The binder covered a largely helical surface of a hydrogenase maturation protease from Anaerolineae, where a cluster of phenylalanines lay beside a shallow nonpolar patch with polar edges.

Target sequence: MILLIGYGNNLRRDDGAGLILAERLEHAWRSQGVAVKHLPCHQLTPELTAEIAEPDVTAVVFVDARAIEASEVDPQVQVQPLRPELLSPSSGHHLKPATLLLYADRLYGRRPSAWLVTVPAADFDYGEDLSQITQQALASAQTLPAELFHKLFFGHFRWNFAHDGPAFSADSASRLPLPHHGDR

The starting design was a 71-residue minibinder with two helices: MSESEEEKRARKEAYRRRLKVFERELAEHERELEEFLASEGGGDPEKRAELEVYVHPSKVAIRLQKAAIAA

The predicted pose of the binder on its target:
Amino acid sequence: MILLIGYGNNLRRDDGAGLILAERLEHAWRSQGVAVKHLPCHQLTPELTAEIAEPDVTAVVFVDARAIEASEVDPQVQVQPLRPELLSPSSGHHLKPATLLLYADRLYGRRPSAWLVTVPAADFDYGEDLSQITQQALASAQTLPAELFHKLFFGHFRWNFAHDGPAFSADSASRLPLPHHGDR
Amino acid sequence: MSESEEEKRARKEAYRRRLKVFERELAEHERELEEFLASEGGGDPEKRAELEVYVHPSKVAIRLQKAAIAA
Repeated sequence: MILLIGYGNNLRRDDGAGLILAERLEHAWRSQGVAVKHLPCHQLTPELTAEIAEPDVTAVVFVDARAIEASEVDPQVQVQPLRPELLSPSSGHHLKPATLLLYADRLYGRRPSAWLVTVPAADFDYGEDLSQITQQALASAQTLPAELFHKLFFGHFRWNFAHDGPAFSADSASRLPLPHHGDR
Repeated sequence: MSESEEEKRARKEAYRRRLKVFERELAEHERELEEFLASEGGGDPEKRAELEVYVHPSKVAIRLQKAAIAA
């Protein structure tokens, strides 16, 4: 099962973009019979640790807004793998996805595959409508449900091919996209 | 600032090329499964189930990509 956590404030324009994209991912995946638990949040909380640690959770996807740099040209939705990490408390109020993963590991011994999806965000004023930059980034992400699903299952193998070009790896049988469930 | 018709066409063609990559991957997984089933070890249900695990996600990725192209 995929645990899908979109978060942000939908009353602050582009800060709601993670919630919107998460709804699109949920709809697309469920339409193809993919098992999804979608948890929309205003912000991340420690209670999510138990959800991440559930035995049937094989992958966790966090979906958030990303404040763009002024120099960015045509900013796009980004997808990156996450590891359990204790991040420095820069403000003490903002729980990070990687810290929740560390809690799930330390408290429950669970390490599901985890990914962060970020939507470019330019405008955080009061309002429910999205900026043009955010709308364009979402429109350009039409195949994200397919690409992200492929990463969730084949991520380490696909990543290597994308960076090494079309070199046909003769050792495709050595990939293990699933946690190896040792026959013990 | 809207995307031109040429840009839309190029994007859809890129999506179709990506779909062909997914389809080639499925064919490779299906060949691996077929070769295993024809081999002396082909009766091992645990090894068969392991190989089948790659076929189903490839099919899902293909359906998701086709849906995105059709939209």

On the binder's first helix, Tyr15 lay against target Gln142 and Thr143, Arg18 formed a salt bridge with Glu147, and Phe22 and Glu25 met His150. Its second helix ran from target Phe153 and Phe154, past Phe149, toward Gln32 and Thr143. All structures and outcomes here were computed, with each effect inferred by comparing predicted interfaces, and none was measured. Substitutions always refer to the binder, and each variant was built on the current lead, the best design up to that point.

As long as Phe22→Ser + Glu32→Asp was included, the binder was predicted to fall far short of the starting design. Phe22 had rested against target His150, whereas binder Glu32 had no consistent partner. The variant could not be placed reliably. Losing the aromatic ring was the likelier cause, although the paired change left this uncertain.

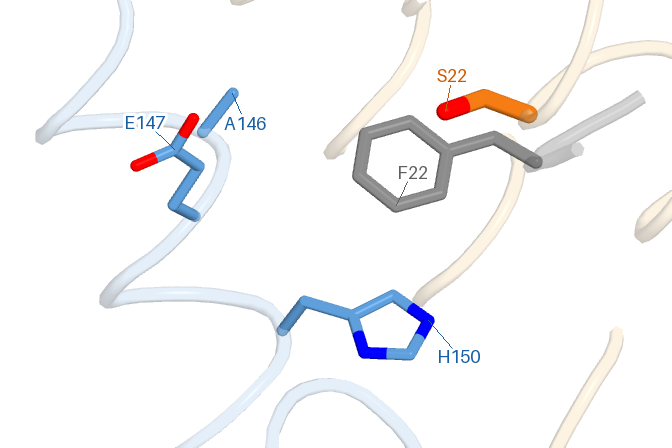
Phe22→Ser is shown near target Ala146, Glu147 and His150, with the old side chain gray, the new one orange and target residues blue. Here and below, any dashes link polar atoms that lie close in one sampled model; the text counts only contacts that most of the models share.

As far as predicted binding went, His56→Arg + Arg63→Asn + Ala68→Gly was beneficial. The shorter Asn63 kept the hydrogen bond to target Gln32, Gly68 retreated from Thr143, and position 56 still lacked a regular contact. Binder Tyr15 gave up target Gln142 but gained a hydrogen bond to the Ser140 backbone, while binder Val60 reached Gln32. Smaller side chains may have let the helices settle, but no single substitution could be credited. This became the current lead.

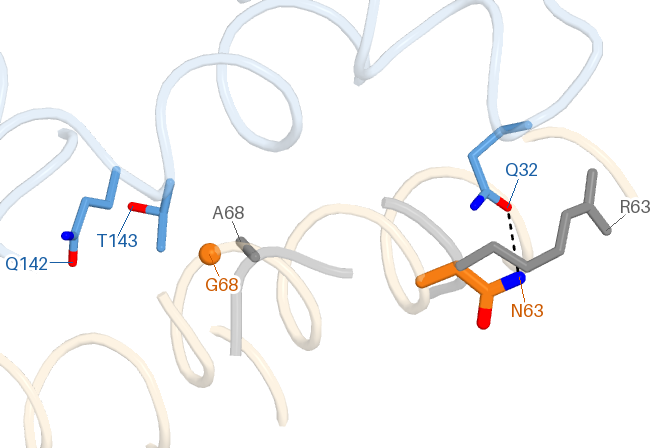
Arg63→Asn and Ala68→Gly are shown with target Gln32, Gln142 and Thr143.

Basically, Gln65→Ser pushed predicted binding sharply downward. Gln65 had lain across target Thr143 and Ala146, and with serine no dependable arrangement emerged. Both residues are polar, so the loss suggested that glutamine's length mattered.

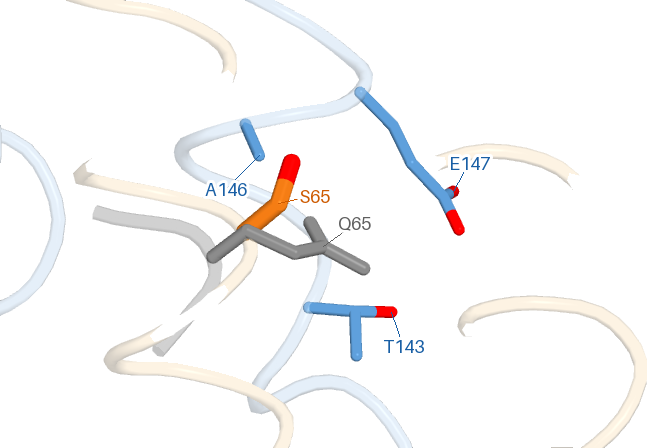
Gln65→Ser is shown with target Thr143, Ala146 and Glu147.

With Tyr54→Glu + Ala61→Pro + Gly68→Val, the binder was expected to underperform the current lead. Glu54 lost the tyrosine's contact with target Phe154. Pro61 and Val68 both made fuller contact than their predecessors, but the binder shifted, its Leu64 left target Trp29 and Phe149, and its Tyr15 lost the hydrogen bond. New contacts with the target's phenylalanines apparently did not compensate. Proline may also have strained the helix.

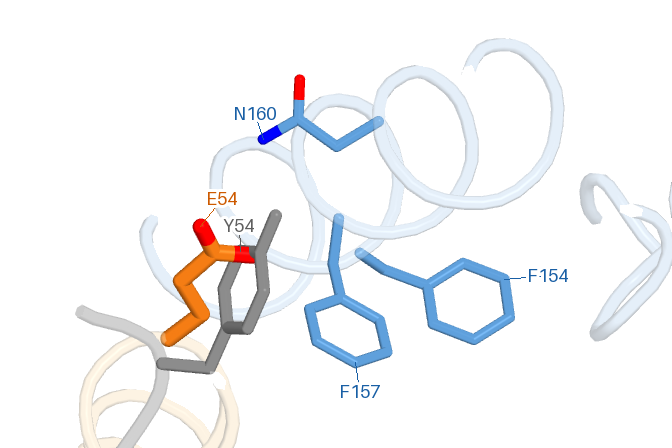
Tyr54→Glu is shown with target Phe154, Phe157 and Asn160.

For modelled binding, Pro57→Gly was favorable. Proline had pressed against target Phe149, Phe153 and Phe154, which glycine only grazed. The binder repositioned, bringing its His29 onto target Phe154 and its Ala61 onto Phe149. Removing a side chain seemed to make room for a better overall fit, and Gly57 was carried forward.

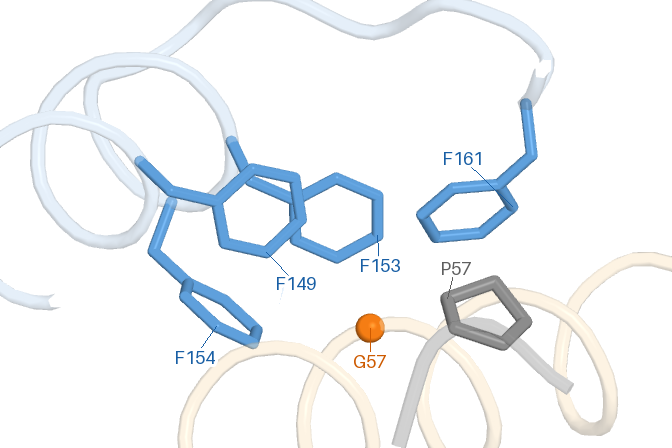
Pro57→Gly is shown with target Phe149, Phe153, Phe154 and Phe161.

Tyr15→Leu + Phe22→Val + Glu50→Asp drove predicted binding far downward. Tyr15 had bonded to the backbone of target Ser140, Phe22 had covered His150, and Glu50 had no lasting partner. No trustworthy complex was obtained. Two aromatic contacts were altered together, so their contributions could not be separated here.

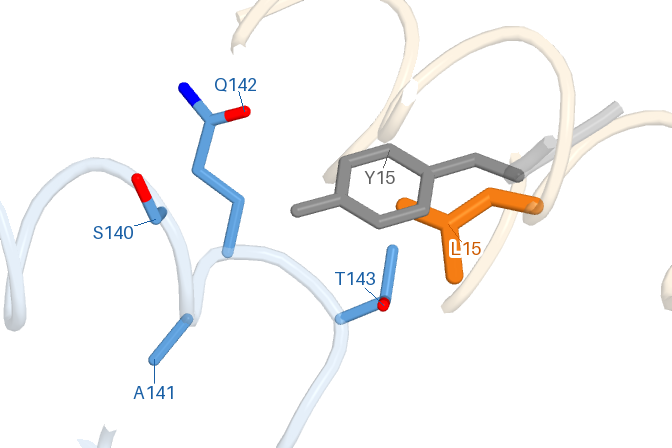
Tyr15→Leu is shown with target Ser140, Ala141, Gln142 and Thr143.

As long as Gly57→Val was present, the binder was predicted to trail the current lead. Valine restored contact with target Phe149, Phe153 and Phe154, but the binder moved and its Ala61 lost Phe149. Like proline, valine probably acted as a wedge, even though its nonpolar chemistry matched the surface.

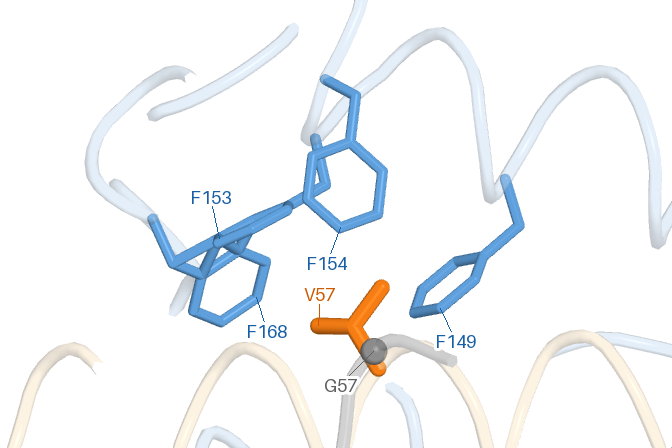
Gly57→Val is shown with target Phe149, Phe153, Phe154 and Phe168.

As far as computed binding went, Glu3→Asp + Leu64→Val was highly detrimental. Glu3 had merely brushed target Gln136 and Ser140, while Leu64 had nestled among Ala28, Trp29, Gln32, Pro145, Ala146 and Phe149. The variant's position was left uncertain. Valine, shorter and branched close to the backbone, probably could not fill that patch.

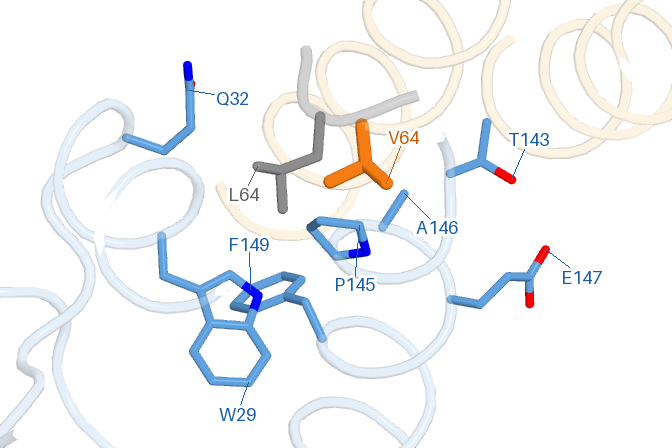
Leu64→Val is shown with target Trp29, Gln32, Pro145, Ala146 and Phe149.

Lys12→Arg + Phe22→Tyr + Ala61→Lys sent predicted binding steeply downward. Lys12 had been peripheral, Phe22 had met target His150, and Ala61 had sat against Phe149. No convincing binding mode remained. A long, charged lysine seemed ill suited to that aromatic surface, though the added hydroxyl at position 22 could also have interfered.

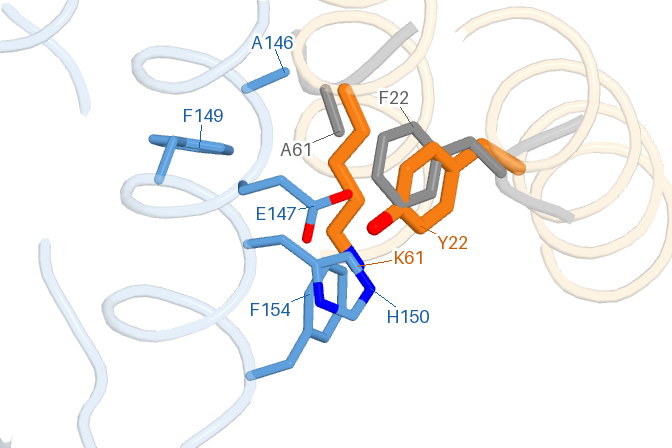
Ala61→Lys and Phe22→Tyr are shown with target Ala146, Glu147, Phe149, His150 and Phe154.

With Arg56→Phe + Gly57→Leu, the binder was expected to lag far behind the current lead. Arg56 had held no stable contact and Gly57 had skimmed the target's phenylalanines, but the variant could not be docked with confidence. Crowding at position 57 would fit the proline and valine results, although Phe56 might have contributed.

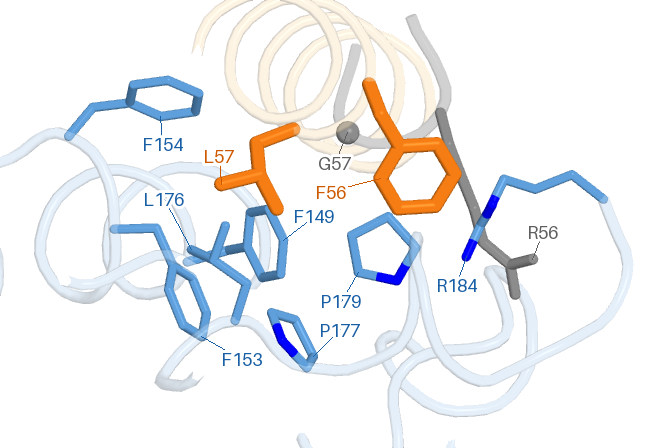
Gly57→Leu and Arg56→Phe are shown with target Phe149, Phe153, Phe154 and Leu176.

For predicted binding, His29→Phe was neutral. Either ring leaned on target Phe154, so greater hydrophobicity brought no evident benefit. The current lead kept His29.

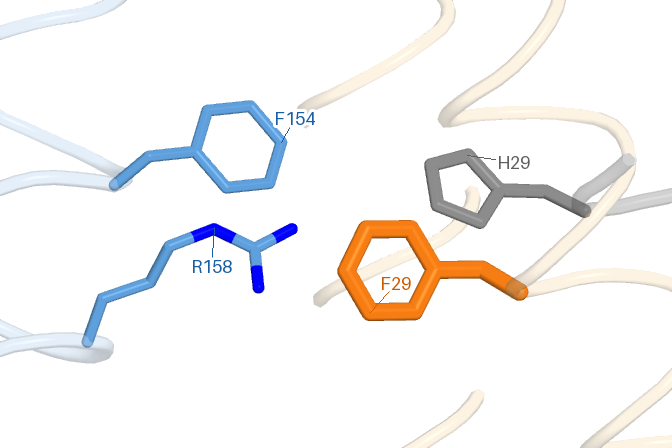
His29→Phe is shown with target Phe154 and Arg158.

Basically, Val60→Ile + Ala61→Val pushed modelled binding upward. Ile60 kept target Gln32 and Phe149 and extended to Val34, while Val61 kept Phe149 and added His150. The binder shifted as well. Modest nonpolar growth seemed to fill available space around Phe149, though neither substitution was tested alone. Both entered the current lead.

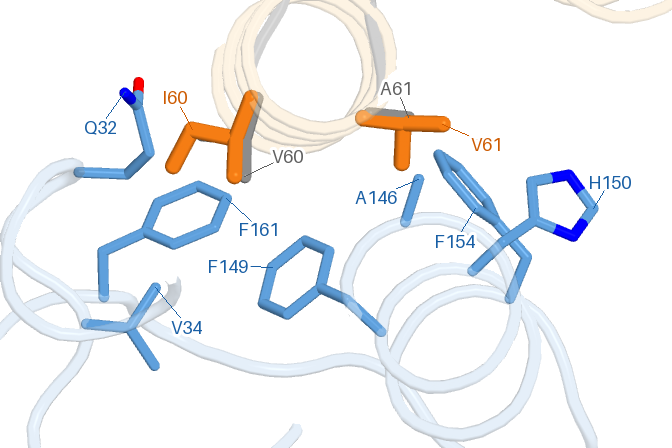
Val60→Ile and Ala61→Val are shown with target Gln32, Val34, Phe149 and His150.

As long as Met1→Leu + Tyr15→Leu + Val53→Ile was included, the binder was predicted to track the current lead closely. Position 1 stayed marginal, and Ile53 kept target Phe153. Leu15 lost the hydrogen bond to target Ser140 but touched Gln142 and Thr143. As the binder moved, its Gly68 backbone bonded to Gln142 and its Ala71 let go. The variant was not retained, but its tolerance of Leu15 pointed to Phe22→Val as the likelier problem in the earlier combination.

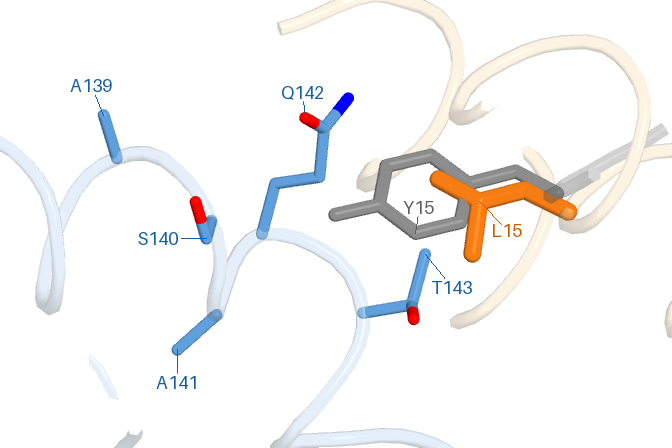
Tyr15→Leu is shown with target Ser140, Gln142 and Thr143.

As far as expected binding went, Arg56→Asp made little difference. Neither side chain engaged the target consistently, which probably explained why reversing the charge was tolerated. Binder Ala71 lost target Gln142 without apparent cost, and Arg56 stayed.

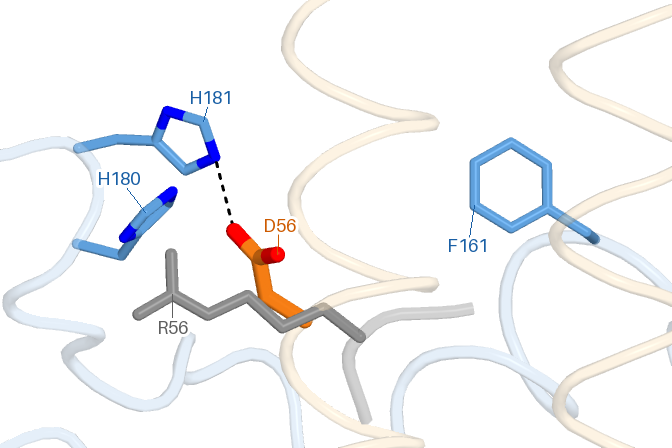
Arg56→Asp is shown with target Phe161, His180 and His181.

Leu64→Lys pushed predicted binding far downward. Leucine had occupied the patch lined by target Trp29, Pro145 and Phe149, and lysine yielded no credible complex. This lone substitution showed how sensitive the position was, presumably because a charge is costly to bury among nonpolar groups.

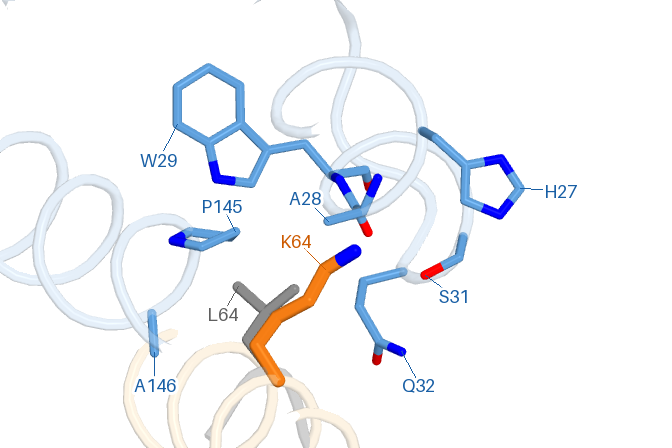
Leu64→Lys is shown with target Ala28, Trp29, Gln32, Pro145 and Ala146.

With His29→Leu + Tyr54→Gln, the binder was expected to stay level with the current lead. Leu29 lost touch with target Phe154, and Gln54, like the tyrosine by this stage, only skirted Phe153 and Phe154. The binder shifted and its Tyr15 regained target Gln142. Neither position seemed essential, and the current lead was unchanged.

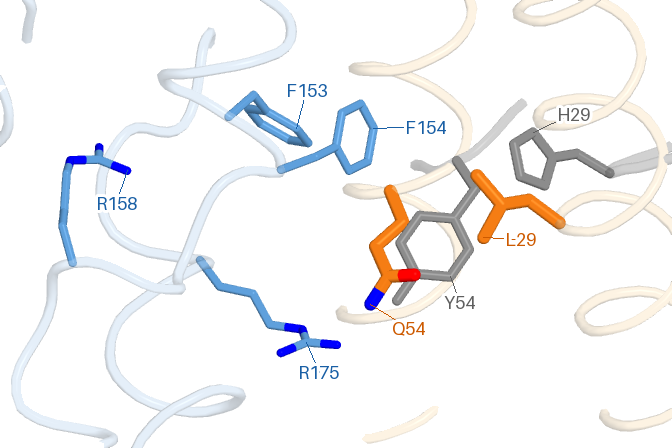
Tyr54→Gln and His29→Leu are shown with target Phe153, Phe154 and Arg158.

For computed binding, Val61→Ser + Leu64→Glu was severely detrimental. Both original side chains had touched target Phe149, and their polar replacements left the binder without a well-defined placement. Glutamate probably suited the nonpolar patch as poorly as lysine had, and serine's share was unknown.

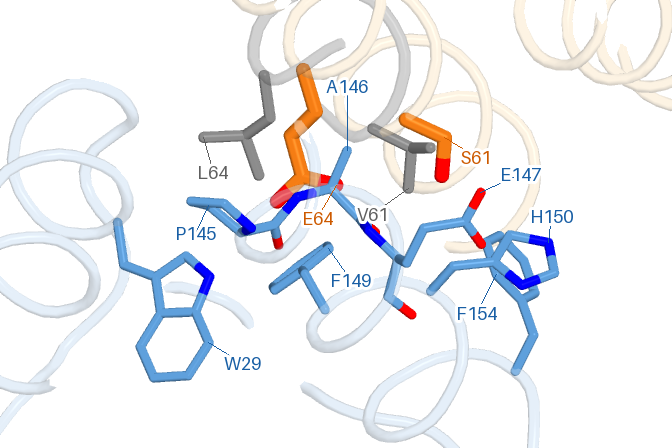
Leu64→Glu and Val61→Ser are shown with target Trp29, Pro145, Phe149 and His150.

Basically, Arg11→His + Tyr15→His + Leu64→Val pulled predicted binding strongly downward. Arg11 and Tyr15 had both engaged target Ser140, and Leu64 had filled its usual patch. The complex could not be modelled reliably. Val64 was the main suspect, having appeared in another large loss, but the histidines could not be excluded.

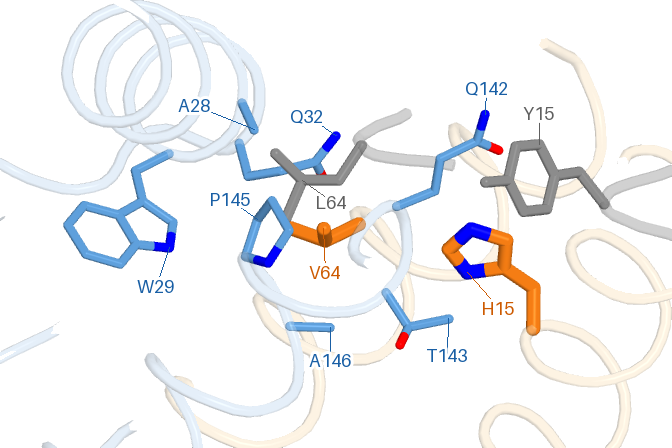
Leu64→Val and Tyr15→His are shown with target Trp29, Gln32, Gln142, Thr143 and Pro145.

The best design overall carried His56→Arg + Pro57→Gly + Val60→Ile + Ala61→Val + Arg63→Asn + Ala68→Gly. It had a confidently modelled interface and was predicted to bind far better than the starting design.

Final sequence: MSESEEEKRARKEAYRRRLKVFERELAEHERELEEFLASEGGGDPEKRAELEVYVRGSKIVINLQKAGIAA

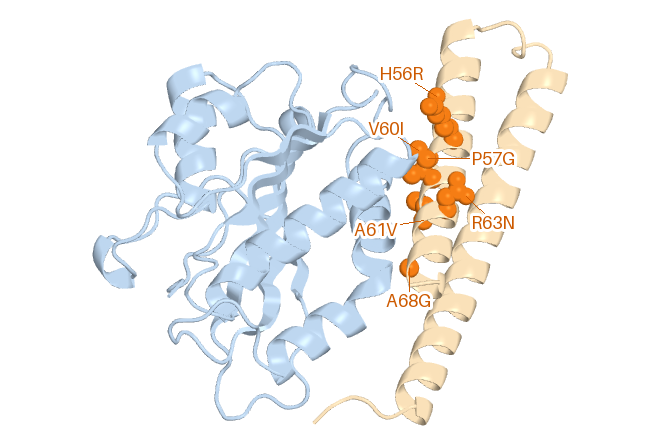
The whole final complex is shown with the target pale blue, the binder pale orange and the side chains that differ from the start as orange spheres.

The predictions favored a nonpolar core of carefully matched size around target Phe149. Binder position 64 called for leucine, with medium-sized nonpolar residues at 60 and 61 and glycine at 57 beside the phenylalanine cluster. Gln65 was favored across target Thr143 and Ala146. Phe22 appeared worth keeping against target His150, although it was never changed alone. Binder Asn63 supplied a hydrogen bond to target Gln32, while the salt bridge from Arg18 to target Glu147 and the hydrogen bond from Glu25 to target His150 persisted untested. Binder positions 15, 29, 54 and 56 allowed some latitude. The predictions argued against charge or a shorter side chain at 64, serine at 65, bulk at 57 and, more tentatively, polar residues at 61.